The target was a type II toxin-antitoxin system RelE/ParE family toxin from Bacillota.

Target sequence: MFEIIYSKKAVKFLKKQDKPTQKRIVTAISKLPLEGDIKKLQGVEGYRLRVGNFRVLFDVNGVIIDIIDIGNRGQIYKGV

Starting minibinder sequence: ESAFERLVRRFAENPYTPAERRAMGRLVMRLRQAGVPPSSLSSAELVRYAAEISPEFARKVDRLLRQ

Predicted starting complex, target first:
Amino acid sequence: MFEIIYSKKAVKFLKKQDKPTQKRIVTAISKLPLEGDIKKLQGVEGYRLRVGNFRVLFDVNGVIIDIIDIGNRGQIYKGV
Amino acid sequence: ESAFERLVRRFAENPYTPAERRAMGRLVMRLRQAGVPPSSLSSAELVRYAAEISPEFARKVDRLLRQ
Repeated sequence: MFEIIYSKKAVKFLKKQDKPTQKRIVTAISKLPLEGDIKKLQGVEGYRLRVGNFRVLFDVNGVIIDIIDIGNRGQIYKGV
Repeated sequence: ESAFERLVRRFAENPYTPAERRAMGRLVMRLRQAGVPPSSLSSAELVRYAAEISPEFARKVDRLLRQ
């Protein structure tokens, strides 16, 4: 239904994680944009999905979900 | 196939402008914010939500759902 596209930065982060963590994050992303712990970002375009201690920054471009960045709680940018 | 699923499919299957792409994204997230399952919404309800974004986008949604 929705096409999901990962940025190079998001792919790089995922490759550093162990397989169970990769599956957990990818599974949560696959349910976007309708499911998940999602908040709209303040002051910039986009949204944040929480997956345990991880945060996924994404945007909804029509029927395309752009995964902008993935990081730990303290590492992810909240605003620009 | 719900009206929402039909809308998403037909939007993807037809040409759209950058403005319509942005409007579609805003609609999707507006529906999520409303707290109701989008699959439970009728075509008329979807058009009404689209009208909150713009009258022009509401007409596009209406056309897509009528195809």

All structures and effects on binding described here were predicted by computation, not measured.

In trial 1, Glu5 to Arg and Arg32 to Ala, when introduced into the binder, were predicted to improve binding. Position 5, in helix 1, lay against target Met1 with either charge. In helix 2, Arg32 had hydrogen-bonded to the backbone of target Leu34 and Gly36 and contacted Leu34 and Ile38, whereas alanine kept only the Leu34 contact. Binder Phe11 also gained target Gly62. The hydrogen bonds thus appeared dispensable, although neither substitution could be credited alone. Both entered the parent sequence, on which the next trial was built.

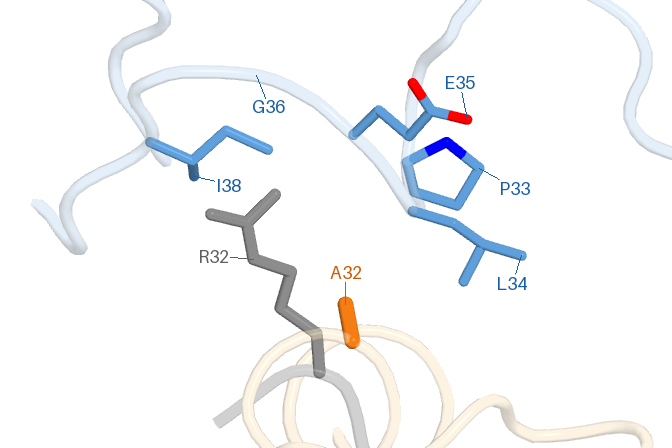
Binder Arg32 to Ala beside target Leu34, Gly36 and Ile38, with the old side chain gray, the new one orange and target residues blue. Only one of the repeated predictions is pictured each time, with dashes for its possible hydrogen bonds; the text counts only contacts that most of the models share.

In trial 2, adding Arg26 to Lys and Met29 to Ser to helix 2 was expected to make binding much weaker. Arg26 had formed a salt bridge with target Glu45, and Met29 had rested on target Ile38, Tyr47, Phe58 and Val60. The variant could not be placed reliably on the target and was discarded. Since lysine retained the charge, the likelier cause was that a small, polar serine could not cover this hydrophobic patch.

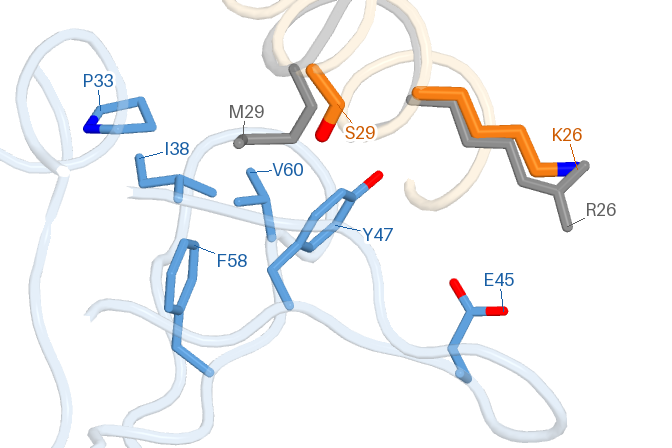
Binder Met29 to Ser and Arg26 to Lys, overlaid on the parent pose, with target Ile38, Glu45, Tyr47, Phe58 and Val60.

In trial 3, Ala12 to Arg and Gln33 to Leu reinforced the modelled interaction. Ala12 in helix 1 had only grazed target Val63; arginine lay against it and hydrogen-bonded to the backbone of target Met1. Gln33 in helix 2 had scarcely reached target Ile38, whereas leucine contacted both Ile38 and Tyr47, plausibly burying more nonpolar surface. Either could have contributed, and both were carried into the parent sequence.

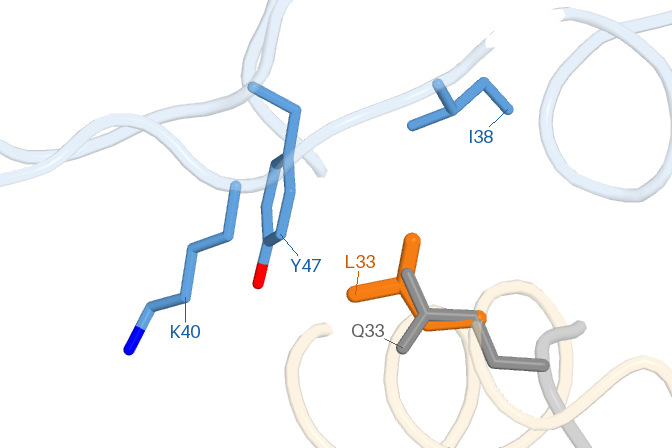
Binder Gln33 to Leu with target Ile38, Lys40 and Tyr47.

In trial 4, the Arg22 to Met and Ala32 to Gly variant was predicted to bind far less tightly than the parent sequence. Position 22 in helix 2 had no persistent target contact in either form. Ala32 had rested on target Leu34, but glycine merely brushed Pro33 and Leu34. Binder Phe11 and Val28 also lost target Val63 and Val60, respectively. Removing the methyl group may have loosened both the packing and the helix. Neither substitution was kept.

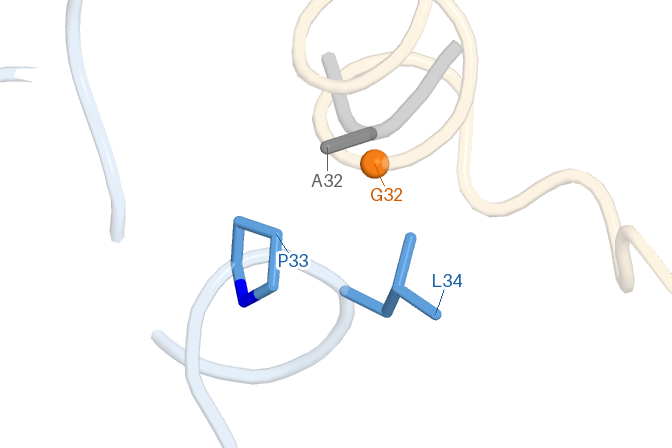
Binder Ala32 to Gly with target Pro33 and Leu34.

In trial 5, Arg21 to His and Met29 to Ala produced much looser predicted binding than the parent sequence. Arg21 in helix 2 had contacted target Asn61 and shared a main-chain hydrogen bond with Gly62, while Met29 had covered target Tyr47, Phe58 and Val60. No dependable complex emerged, and the pair was dropped. Alanine was probably too short for the patch, though histidine may also have contributed.

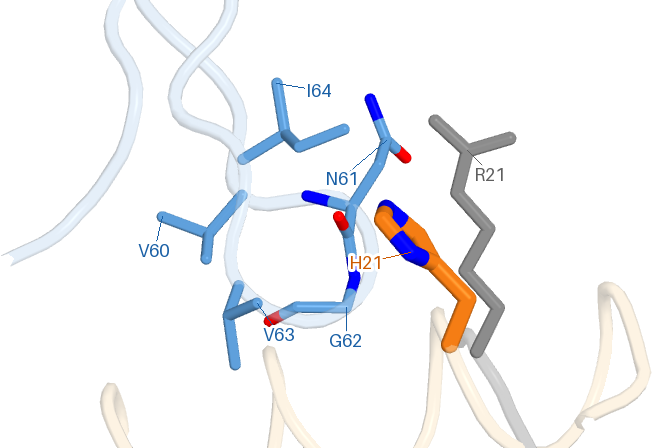
Binder Arg21 to His, overlaid on the parent pose, with target Val60 through Ile64.

In trial 6, introducing Arg22 to Gln and Met29 to Leu greatly impaired computed binding. The bound arrangement became uncertain, and the parent sequence was retained. Because Arg22 had no lasting target contact, suspicion fell mainly on position 29. Leucine preserved hydrophobicity, suggesting that target Tyr47, Phe58 and Val60 also needed the reach and flexibility of unbranched methionine.

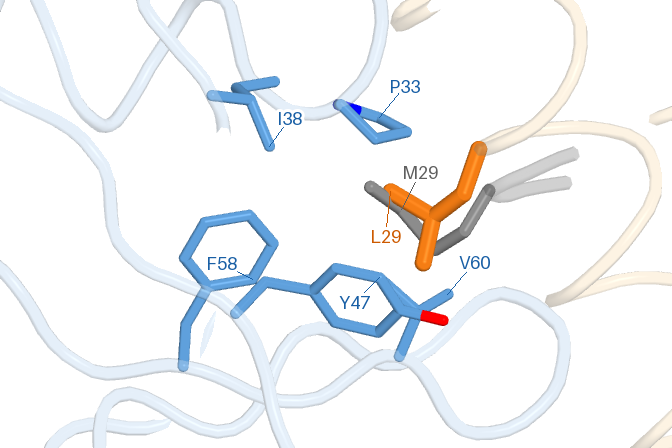
Binder Met29 to Leu with target Ile38, Tyr47, Phe58 and Val60.

In trial 7, adding Phe11 to Leu and Gly25 to Tyr was expected to weaken binding severely. Phe11 in helix 1 had lain over target Gly62 and Val63, and Gly25 in helix 2 had lightly touched target Val60 and Gly62. The variant had no well-defined binding mode and was set aside. A tyrosine ring may have obstructed the close approach that glycine allowed, although losing the ring at position 11 could also have mattered.

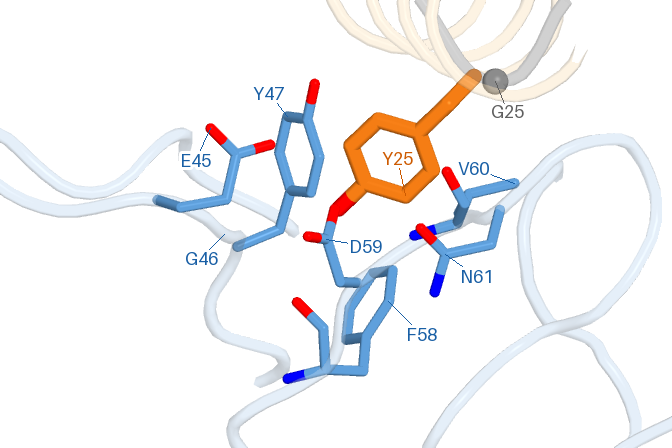
Binder Gly25 to Tyr, overlaid on the parent pose, with target Glu45 through Tyr47 and Phe58 through Asn61.

In trial 8, with Val8 to Met and Val28 to Met, the modelled interaction was strongly undermined. Val8 in helix 1 had contacted target Val63, and Val28 in helix 2 had fitted against target Phe2, Pro33 and Val60. The longer side chains may have overfilled these sites, but there was no trustworthy structure to confirm this. Neither was retained.

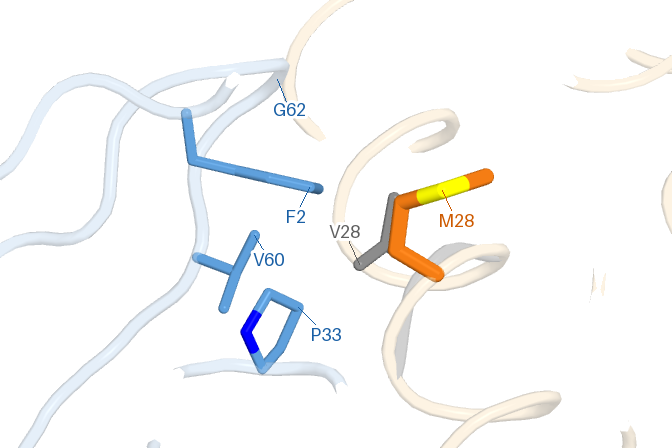
Binder Val28 to Met with target Phe2, Pro33, Val60 and Gly62.

In trial 9, the Arg12 to Met and Pro38 to Asp variant was expected to bind much less tightly than the parent sequence. Methionine still met target Val63 but could not donate the hydrogen bond to target Met1. In a binder loop, Pro38 had rested against target Leu34, which the charged aspartate hardly reached. Binder Phe4, Val8 and Phe11 also lost target Phe2, Val63 and Gly62, respectively, suggesting that helix 1 was less well seated. The variant was rejected.

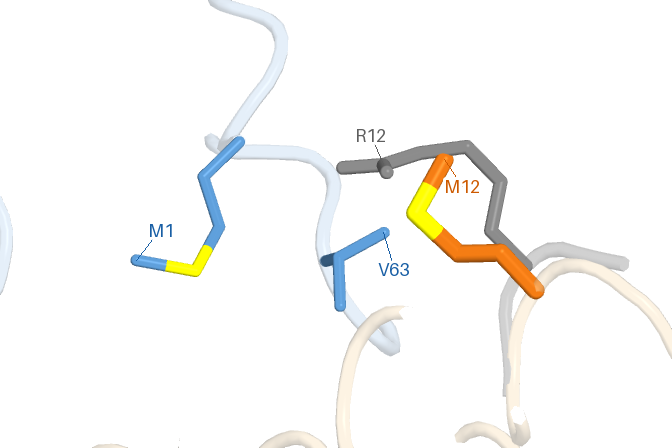
Binder Arg12 to Met with target Met1 and Val63.

In trial 10, Val8 to Trp and Arg21 to His gave far looser computed binding than the parent sequence. Val8 had met target Val63, and Arg21 target Asn61 and Gly62, but the variant's position could not be established. Tryptophan may have been too bulky, or histidine, as was possible in trial 5, ill suited to this target segment. Both were discarded.

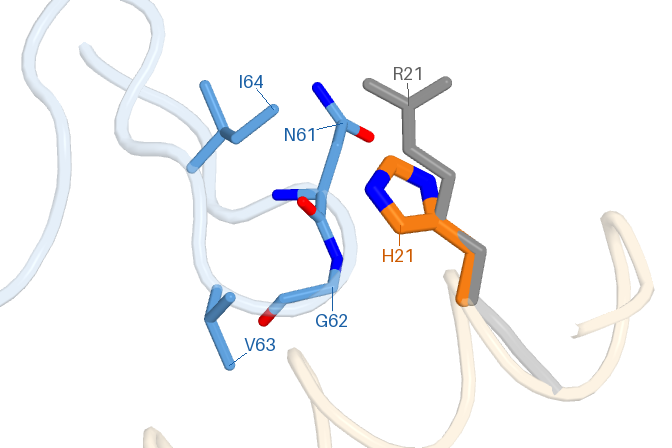
Binder Arg21 to His, overlaid on the parent pose, with target Asn61 through Ile64.

In trial 11, Arg12 to Ala and Leu33 to Glu, introduced together, were predicted to impair binding sharply. Alanine lost the hydrogen bond to target Met1 and only skimmed Val63. Glutamate gave up target Ile38 and most of its contact with Tyr47, consistent with a charge being unsuited to that surface. Binder Phe4, Met24 and Val28 also lost target Phe2, Val63 and Val60, respectively. The parent sequence stood.

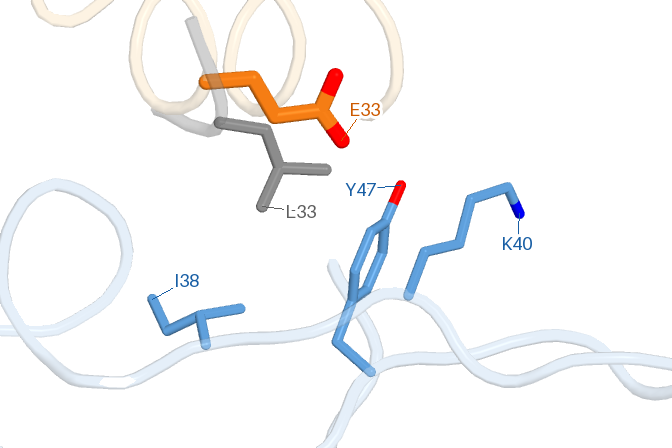
Binder Leu33 to Glu with target Ile38, Lys40 and Tyr47.

In trial 12, adding Ala32 to Phe and Pro38 to Val was expected to make binding much weaker. Phenylalanine reached target Phe2 and Pro33 as well as Leu34, and binder Met29 gained target Pro33. However, Val38 no longer held target Leu34, and binder Phe4, Phe11 and Val28 lost target Phe2, Val63 and Val60, respectively. The large ring may have made its contacts at the expense of existing ones, or the loop may have needed proline's rigidity. Neither substitution was adopted.

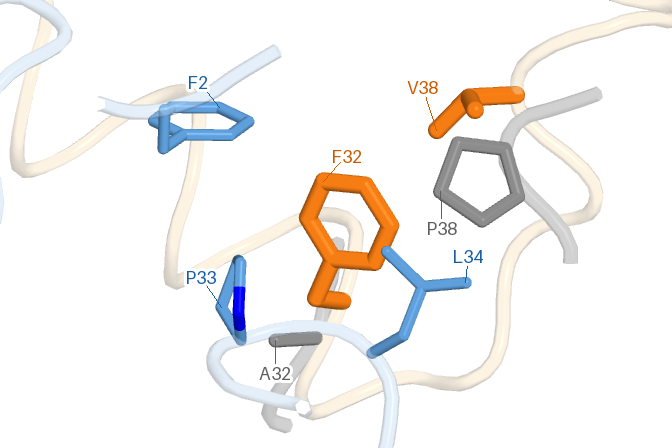
Binder Ala32 to Phe and Pro38 to Val with target Phe2, Pro33 and Leu34.

In trial 13, Met29 to Ile and Leu33 to Gln severely undermined the predicted interaction. The two original residues had together covered target Ile38, Tyr47, Phe58 and Val60. A β-branched residue at 29 and a polar one at 33 probably matched this patch poorly, although the variant's complex was too uncertain to interpret. It was not carried forward.

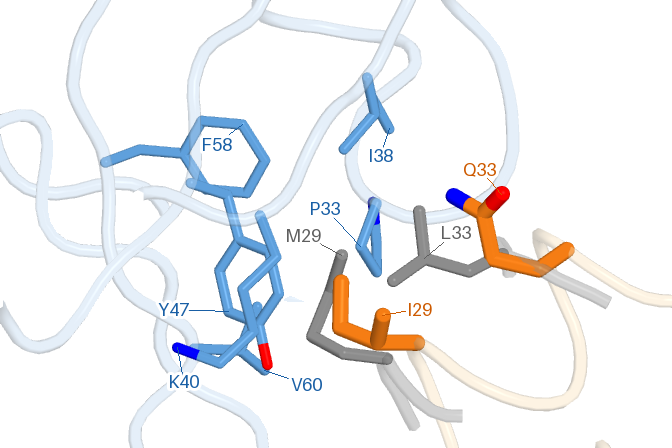
Binder Met29 to Ile and Leu33 to Gln with target Ile38, Tyr47, Phe58 and Val60.

In trial 14, the Val8 to Ile and Arg21 to Gln variant was predicted to bind about as well as the parent sequence. Isoleucine maintained contact with target Val63. Glutamine kept the contact with target Asn61 and the main-chain bond with Gly62, and added a hydrogen bond to the Asn61 backbone. Any benefit may have been offset as binder Phe11, Met24 and Val28 lost target Gly62, Val63 and Val60, respectively. The parent sequence was unchanged.

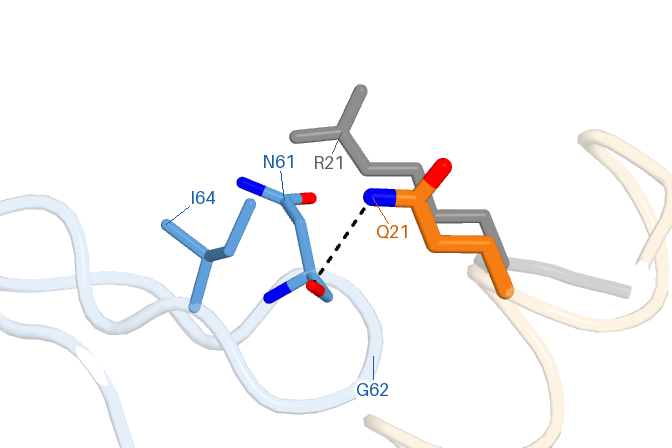
Binder Arg21 to Gln with target Asn61, Gly62 and Ile64.

In trial 15, Tyr16 to Ser and Ser39 to Asp produced tighter predicted binding than the parent sequence. Both lay in binder loops, without consistent target contact before or after. Elsewhere, binder Arg21 gained packing against target Gly62, and binder Val28 lost target Val60. The contacts did not explain the improvement. Both substitutions joined the parent sequence.

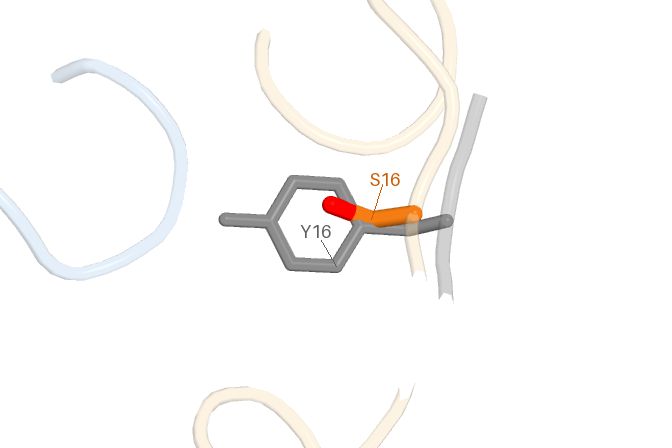
Binder Tyr16 to Ser, with no target residue near enough to be drawn.

In trial 16, Phe11 to Tyr and Ala32 to Val, when introduced into the binder, had essentially no effect on computed binding. Tyrosine lay over target Gly62 and Val63 as phenylalanine had, and valine kept the contact with target Leu34. Binder Val8 lost target Val63, and binder Pro38 lost target Leu34. These conservative substitutions appeared tolerated but were not retained.

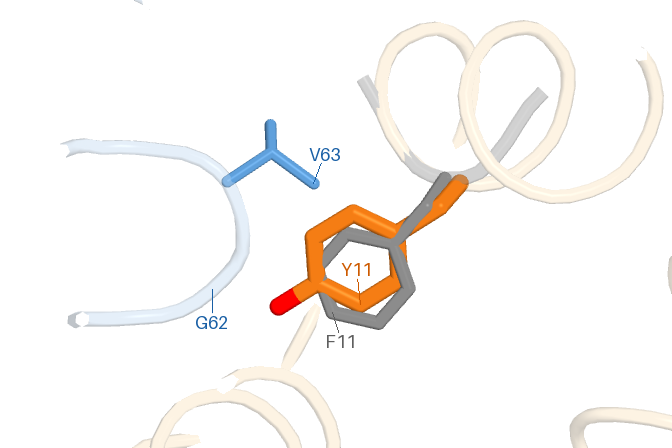
Binder Phe11 to Tyr with target Gly62 and Val63.

The best design was that of trial 15, which was predicted to bind far better than the starting sequence. It carried Glu5 to Arg, Ala12 to Arg, Tyr16 to Ser, Arg32 to Ala, Gln33 to Leu and Ser39 to Asp, and its interface was modelled with confidence.

Final sequence: ESAFRRLVRRFRENPSTPAERRAMGRLVMRLALAGVPPDSLSSAELVRYAAEISPEFARKVDRLLRQ

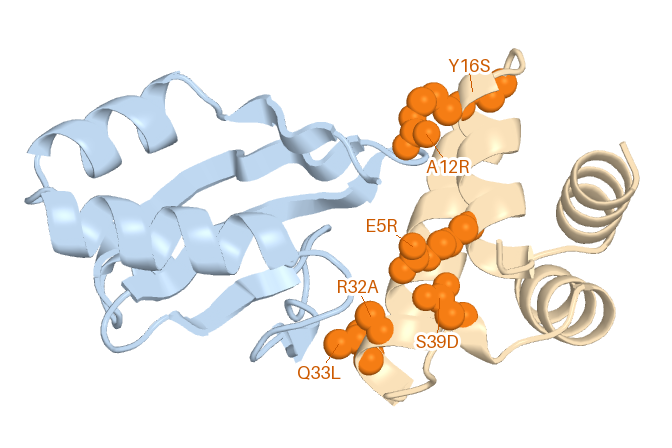
The whole final complex, with the target pale blue, the binder pale orange and side chains that differ from the start as orange spheres.

The predictions favored a closely fitted, largely hydrophobic binder face, although paired substitutions left each positional preference an inference. The target's strand residues Ile38, Tyr47, Phe58 and Val60 were best covered by binder Met29 and Leu33, with binder Gly25 leaving room and Arg26 pairing with target Glu45. Target Phe2, Pro33 and Leu34 suited compact nonpolar binder residues: Val28, Pro38 and alanine or valine at 32. Along target Met1, Phe2, Gly62 and Val63, the favored binders presented Phe4, Met24, valine or isoleucine at 8 and an aromatic ring at 11, with Arg5 beside target Met1. Binder Arg12 and arginine or glutamine at 21 supplied hydrogen bonds to the target backbone. The predictions disfavored variants with serine, alanine, leucine or isoleucine at binder position 29, large side chains at 8, 25 or 28, histidine at 21, glycine or phenylalanine at 32, polar residues at 33, or replacements for Arg12 or Pro38.